# Designing an antibody against a Chloroflexota HTH domain-containing protein

The target is an HTH domain-containing protein from Chloroflexota: MFGNKQRKQERLQEIAEVLQQHEAISQAALARQLQMNRATLHKDLADLEKAGILLAEDDAGRLSLFSWRRRR

The starting antibody Fv, numbered sequentially along its heavy and light chains, is: VH: EVKLQESGGGLVQPGGSMKLSCVASGFDFGDYVMSWVRQSPEKGLEWVAEIFVQFLNYATHYAESVKGKFIISRDDSKSRLYLQMNSLRAEDTGIYYCVLLTADKGWKFYWGQGTSVTVSS VL: DIQLTQSPAFMAASPGEKVTITCSVSSSVRTKFFHWYQQKSETSPKPWIYGASKLASGVPVRFSGSGSGTSYSLTISSMEAEDAATYYCQQIYDGLWTFGGGTKLEIK

All structures and binding changes described here are computed predictions, not experimental observations.

## Trial 1: heavy F55L

Heavy F55, in CDR-H2, rests against target Q9, L12, Q13, L48 and I53. Relative to the starting design, is heavy F55L predicted to be a tighter or a looser binder?

Much looser, so the starting design remains the running best. The model finds no reliable placement for the variant. Leucine is hydrophobic but may be too small to cover the patch spanned by the ring.

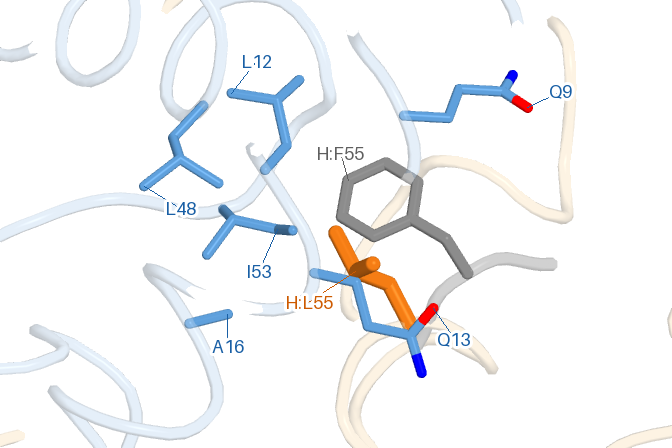
Heavy F55L near target Q9, L12, Q13, L48 and I53, with the old side chain gray, the new one orange and target residues blue. Only one of the repeated predictions is pictured each time, with dashes for its possible hydrogen bonds; the description keeps to bonds found in a majority of the models.

## Trial 2: light L96P

Light L96, in CDR-L3, only grazes target R71. Should light L96P go into an affinity-maturation round?

It is optional, as predicted binding seems unaffected, and leucine stays. The proline brushes target R70. Elsewhere, heavy F52 gains contact with target S67 while heavy F55 loses target I53. This peripheral position probably contributes little.

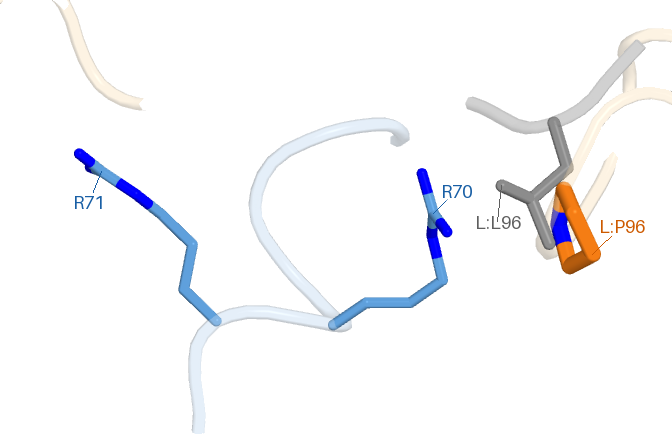
Light L96P beside target R70 and R71.

## Trial 3: heavy L101R

Heavy L101, in CDR-H3, lightly contacts target A51, G52 and L54. In the model, does heavy L101R tighten or loosen the complex?

Neither, and the running best stands. Arginine lies against target G52 and L54 and hydrogen-bonds to the G52 backbone. The cost of partly burying a charge may cancel those gains.

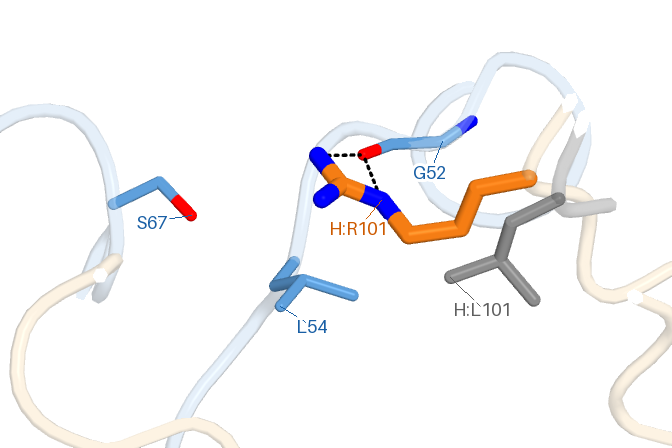
Heavy L101R with target G52, L54 and S67.

## Trial 4: heavy F55V

The heavy F55 ring bridges target Q9, L12 and Q13, on one helix, to L48 and I53. Is heavy F55V predicted to bind more tightly than the running best?

No; modelled binding is far weaker, and the replacement is dropped. No dependable pose emerges. Valine is shorter than leucine and presumably leaves much of the patch uncovered.

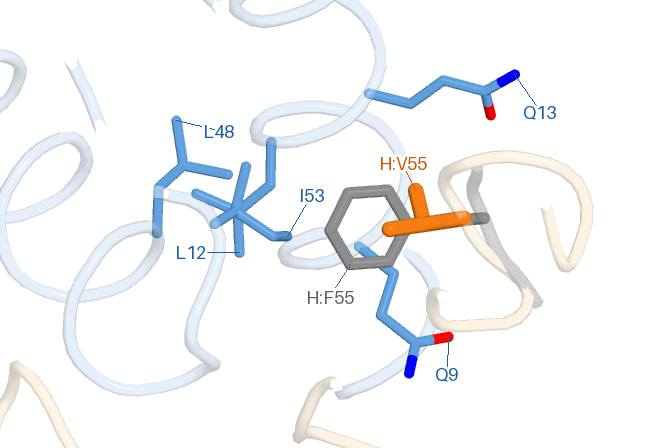
Heavy F55V, laid onto the earlier design's pose, with target Q9, L12, Q13, L48 and I53.

## Trial 5: heavy D31I

Heavy D31, in CDR-H1, forms a salt bridge with target K5. Should heavy D31I be considered a gain-of-binding variant?

No, it loses predicted binding, so aspartate stays. Isoleucine merely skims target Q9 and A51, while heavy L101 settles against target L54. These contacts apparently cannot repay the lost charge pair.

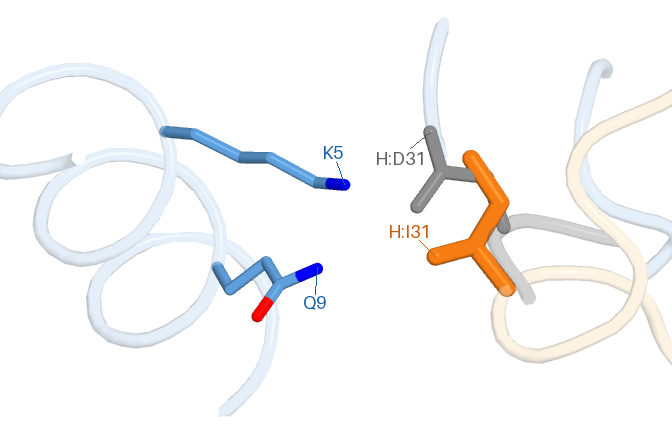
Heavy D31I near target K5 and Q9.

## Trial 6: heavy F55Q

Heavy F55 touches both polar target residues, Q9 and Q13, and nonpolar ones, L12, L48 and I53. Is heavy F55Q expected to bind more tightly or more loosely than the running best?

Far more loosely, and it is discarded. The model cannot settle on a bound arrangement. Glutamine offers hydrogen bonds, but its flexible, polar side chain is probably a poor substitute for a broad hydrophobic face.

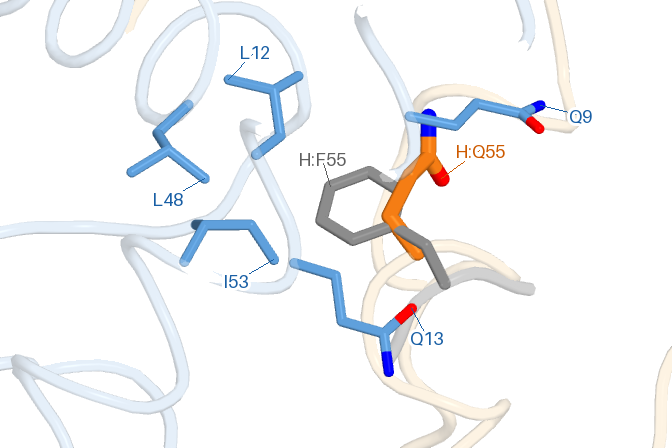
Heavy F55Q among target Q9, L12, Q13, L48 and I53.

## Trial 7: heavy Y32V

Heavy Y32, in CDR-H1, leans on target K50 and A51 at the end of a helix. Does heavy Y32V belong in an affinity-maturation round?

It is optional: computed binding holds about level, and tyrosine is retained. Valine keeps the contact with target A51 but gives up K50, suggesting that the ring and hydroxyl are dispensable.

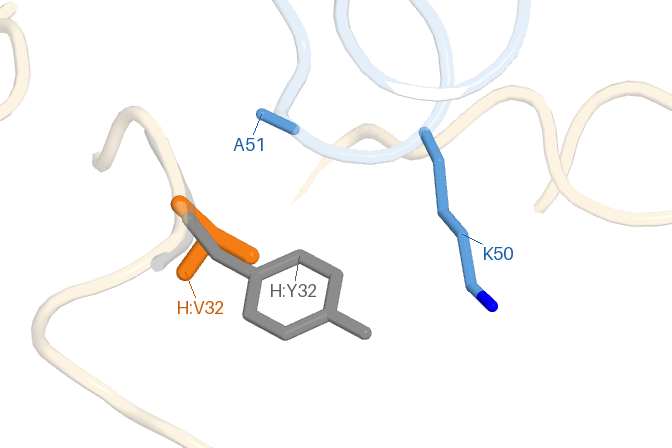
Heavy Y32V next to target K50 and A51.

## Trial 8: heavy Y32A

Heavy Y32 still lies against target K50 and A51. Does heavy Y32A, which leaves only a methyl side chain, tighten or loosen the modelled complex?

It loosens the complex greatly and is set aside. The variant has no trustworthy pose. Since valine is tolerated, this position seems to need some bulk, perhaps to meet target A51 or to support its own loop.

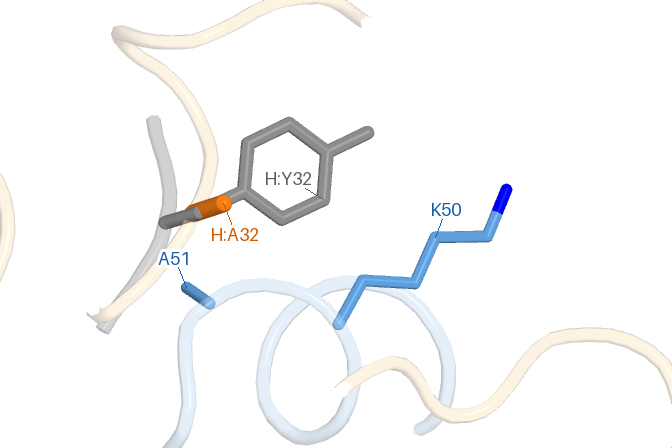
Heavy Y32A next to target K50 and A51.

## Trial 9: light Y93N

Light Y93, in CDR-L3, has no persistent contact with the target. Is light Y93N predicted to bind more tightly than the running best?

Yes, it is, and it becomes the new running best. Asparagine makes only a glancing contact with target F66, too little to explain the gain. A smaller polar residue may suit the loop's shape better.

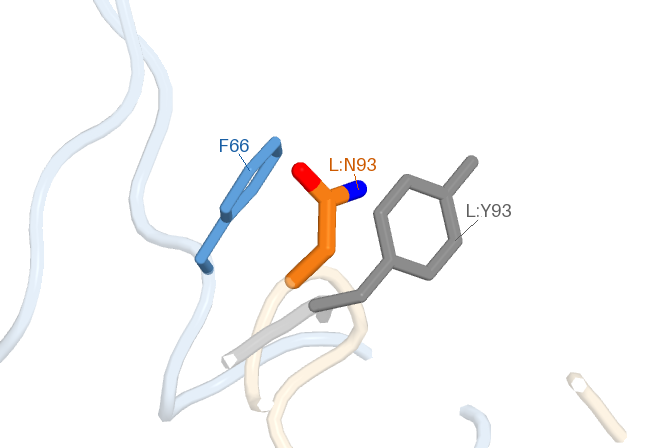
Light Y93N near target F66.

## Trial 10: light L96I

Light L96 sits at the rim, in faint contact with target R71. With light Y93N now in place, does light L96I count as a gain-of-binding variant?

No, it is neutral in the prediction and is not adopted. Isoleucine makes no lasting target contact, and light R30 stops resting against target E57. As with proline, the choice of side chain here seems to matter little.

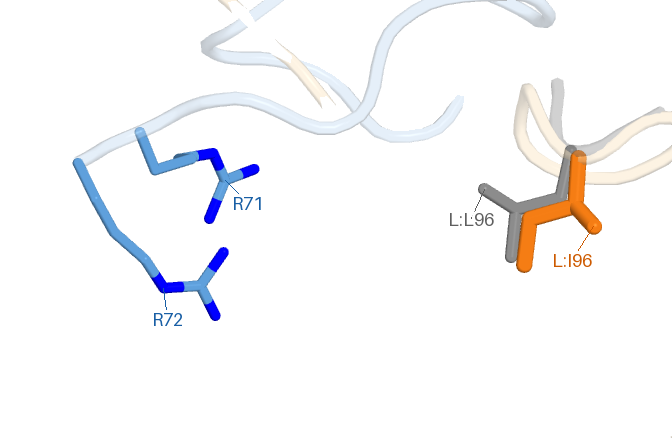
Light L96I near target R71 and R72.

## Trial 11: heavy L101W

Heavy L101 lies just within reach of target A51, G52 and L54. Compared with the running best, is heavy L101W a tighter or a looser binder in the model?

Looser, so leucine remains. Tryptophan presses against target G52 and L54, light K32 gains a hydrogen bond to the target L55 backbone, and light F33 meets target L54.

However, heavy V33 and light R30 lose their hydrogen bonds to the backbone of target A51 and E57, respectively, and heavy D104 loses a salt bridge with target K50. The rigid ring probably displaces its neighbours where flexible arginine can fit.

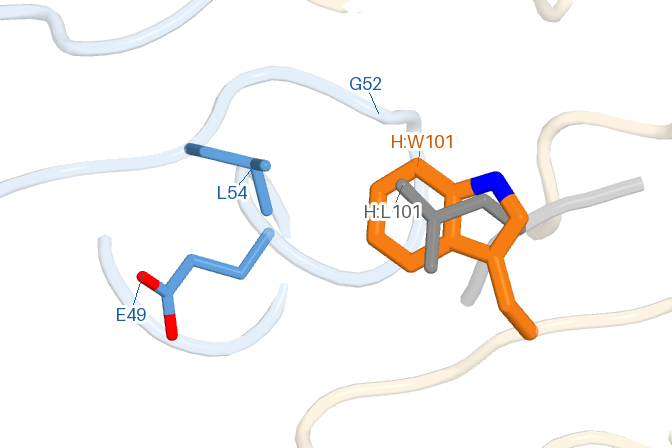
Heavy L101W with target E49, G52 and L54.

## Trial 12: heavy F55I

In the running best, heavy F55 nestles against target L12, Q13, L48 and I53. Should heavy F55I go forward into affinity maturation?

No; it seems to undermine predicted binding severely. The model yields no convincing complex. Isoleucine, like leucine and valine, is hydrophobic, so the ring's size and flat shape are probably what is missing.

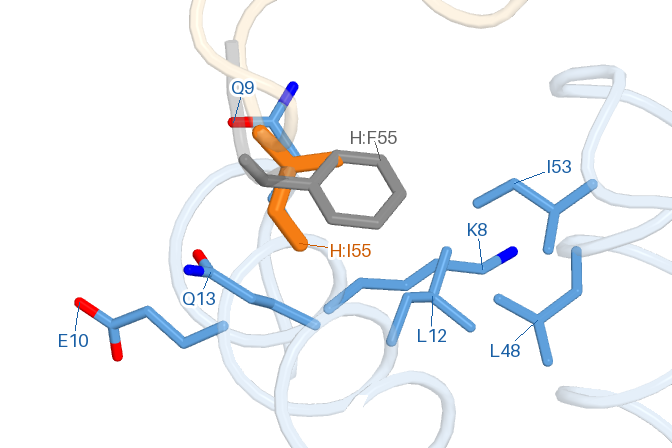
Heavy F55I with target Q9, L12, Q13, L48 and I53.

## Trial 13: light K32R

Light K32, in CDR-L1, makes a salt bridge with target E49. In the model, does light K32R tighten or loosen the complex?

It tightens the complex and joins light Y93N in the running best. Arginine preserves the salt bridge, while heavy H61 gains contact with target S67 and light R30 no longer rests against target E57. The longer reach and forked tip of arginine may engage the carboxylate better, though the contacts alone do not establish this.

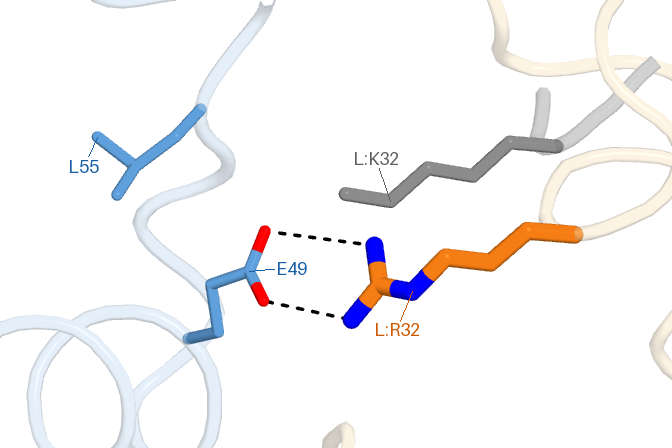
Light K32R beside target E49 and L55.

## Trial 14: heavy A103V

Heavy A103, in CDR-H3, touches target E49 and shares a backbone-to-backbone hydrogen bond with it. Is heavy A103V expected to bind more tightly than the running best?

Yes, modelled binding is tighter, and the replacement is carried forward. Valine keeps those interactions and adds a backbone hydrogen bond with target K50, although heavy H61 loses target S67 and light L96 loses target R70. Because the new bond involves only main-chain atoms, the branched side chain probably helps by positioning the loop.

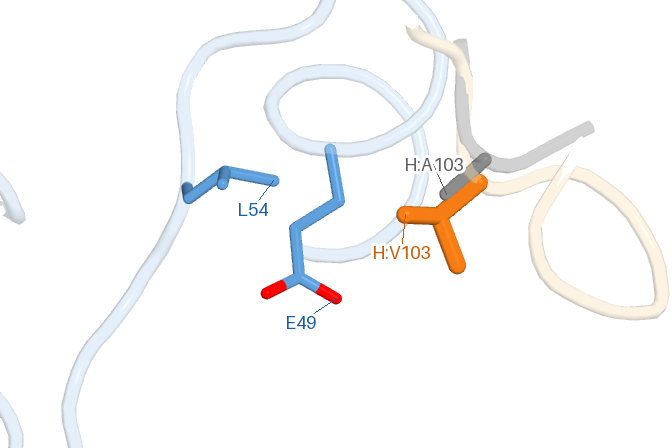
Heavy A103V near target E49 and L54.

## Trial 15: heavy V53P

Heavy V53, in CDR-H2, makes slight contact with target I53. Should heavy V53P be considered a gain-of-binding variant?

No, predicted binding is neutral, and valine stays. Proline touches target I53 just as lightly. The loop seems to accept a more constrained backbone without benefiting from it.

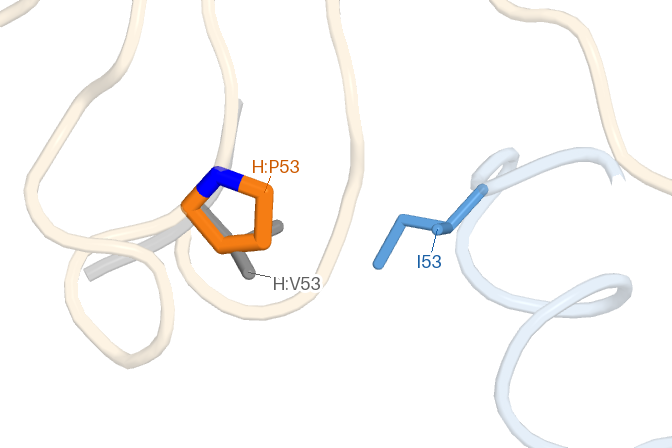
Heavy V53P beside target I53.

## Trial 16: light R30G

Light R30, in CDR-L1, hydrogen-bonds to the backbone of target E57, on a strand. Is light R30G predicted to be tighter or looser than the running best?

Neither; computed affinity is about the same, and arginine is kept. Glycine has no stable target contact, and heavy F55 loses touch with target Q9. The hydrogen bond may be worth little because water can readily replace it.

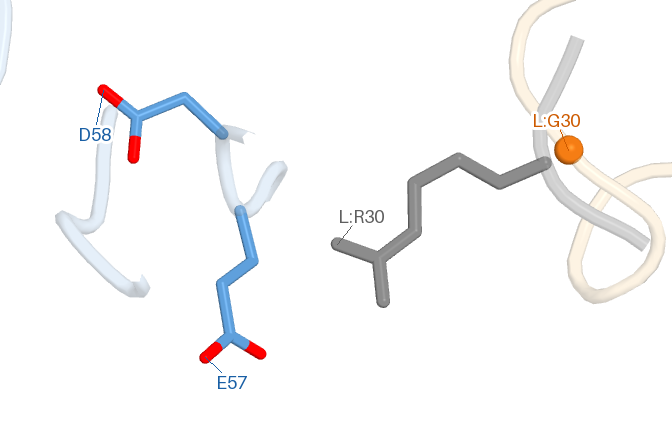
Light R30G near target E57 and D58.

## Trial 17: light K54N

Light K54, in CDR-L2, makes no sustained contact with the target. Should light K54N enter an affinity-maturation round?

It is optional, since modelled binding seems unaffected, and it is left out. Asparagine also stays clear of the target, though heavy F52 picks up target S67. The position is probably too distant for its charge to matter.

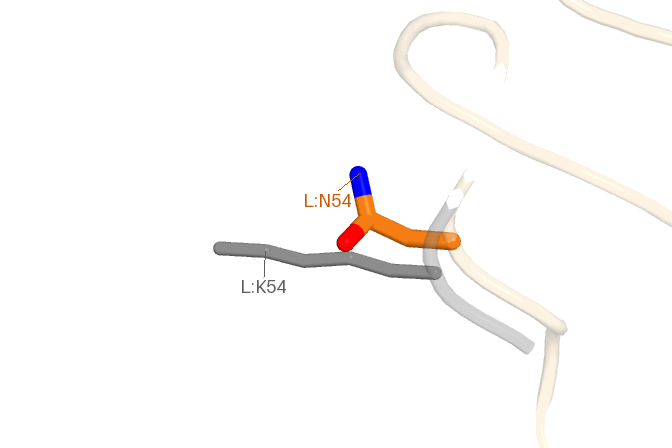
Light K54N, with no target residue close enough to be drawn.

## Trial 18: heavy F55T

Heavy F55 covers target Q9, L12, Q13, L48 and I53. Does heavy F55T tighten or loosen the computed complex?

It loosens the complex greatly, and phenylalanine stays. Threonine retains contact only with target Q13, to which it adds a backbone hydrogen bond, while heavy E50 gains a hydrogen bond to target S67. These polar contacts apparently cannot replace the ring's coverage of target L12, L48 and I53.

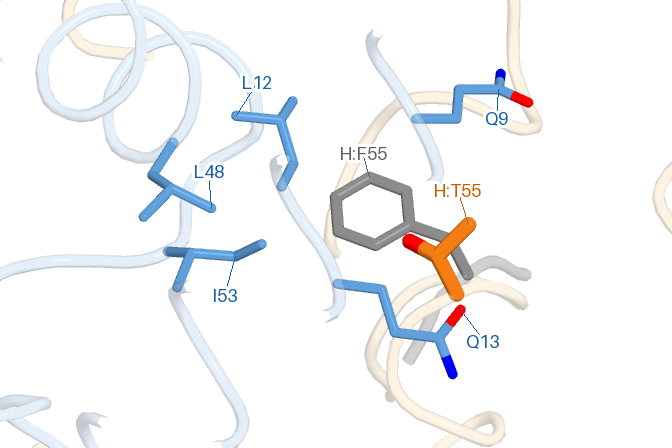
Heavy F55T with target Q9, L12, Q13, L48 and I53.

## What this target wants from a binder

The best design overall combines heavy A103V with light K32R+Y93N: VH: EVKLQESGGGLVQPGGSMKLSCVASGFDFGDYVMSWVRQSPEKGLEWVAEIFVQFLNYATHYAESVKGKFIISRDDSKSRLYLQMNSLRAEDTGIYYCVLLTVDKGWKFYWGQGTSVTVSS VL: DIQLTQSPAFMAASPGEKVTITCSVSSSVRTRFFHWYQQKSETSPKPWIYGASKLASGVPVRFSGSGSGTSYSLTISSMEAEDAATYYCQQINDGLWTFGGGTKLEIK

It is predicted to bind far better than the starting design, and its interface is modelled with confidence.

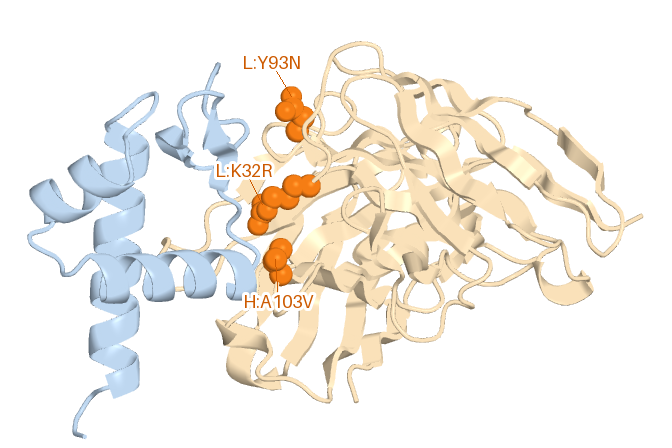
The whole final complex, with the target pale blue, the binder pale orange and side chains that differ from the start as orange spheres.

Above all, the predictions favor phenylalanine at heavy 55, covering target L12, L48 and I53 along with Q9 and Q13. Heavy F52 and L56 also meet target I53. Other nonpolar contacts, not tested by replacement, join heavy W107 to target L54, heavy H61 to target W68, and light F33 and I92 to target F66.

Target E49 through A51 offer backbone hydrogen bonds to heavy V33, T102 and V103. Around this helix end, the model prefers valine to alanine at heavy 103 and needs some bulk at heavy 32, where tyrosine or valine serves.

Complementary charges are favored too, notably an acid at heavy 31 for target K5 and arginine at light 32 for target E49. Heavy D28, heavy D104 and light D94 add salt bridges to target K5, K50 and R70, respectively. Asparagine is preferred to tyrosine at light 93, for reasons the contacts leave unclear.

The replacements tried at heavy 53 and light 30, 54 and 96 make little predicted difference. The predictions argue against smaller aliphatic or polar residues at heavy 55, alanine at heavy 32, trading the heavy 31 charge for a hydrophobic side chain, and crowding heavy 101 with tryptophan.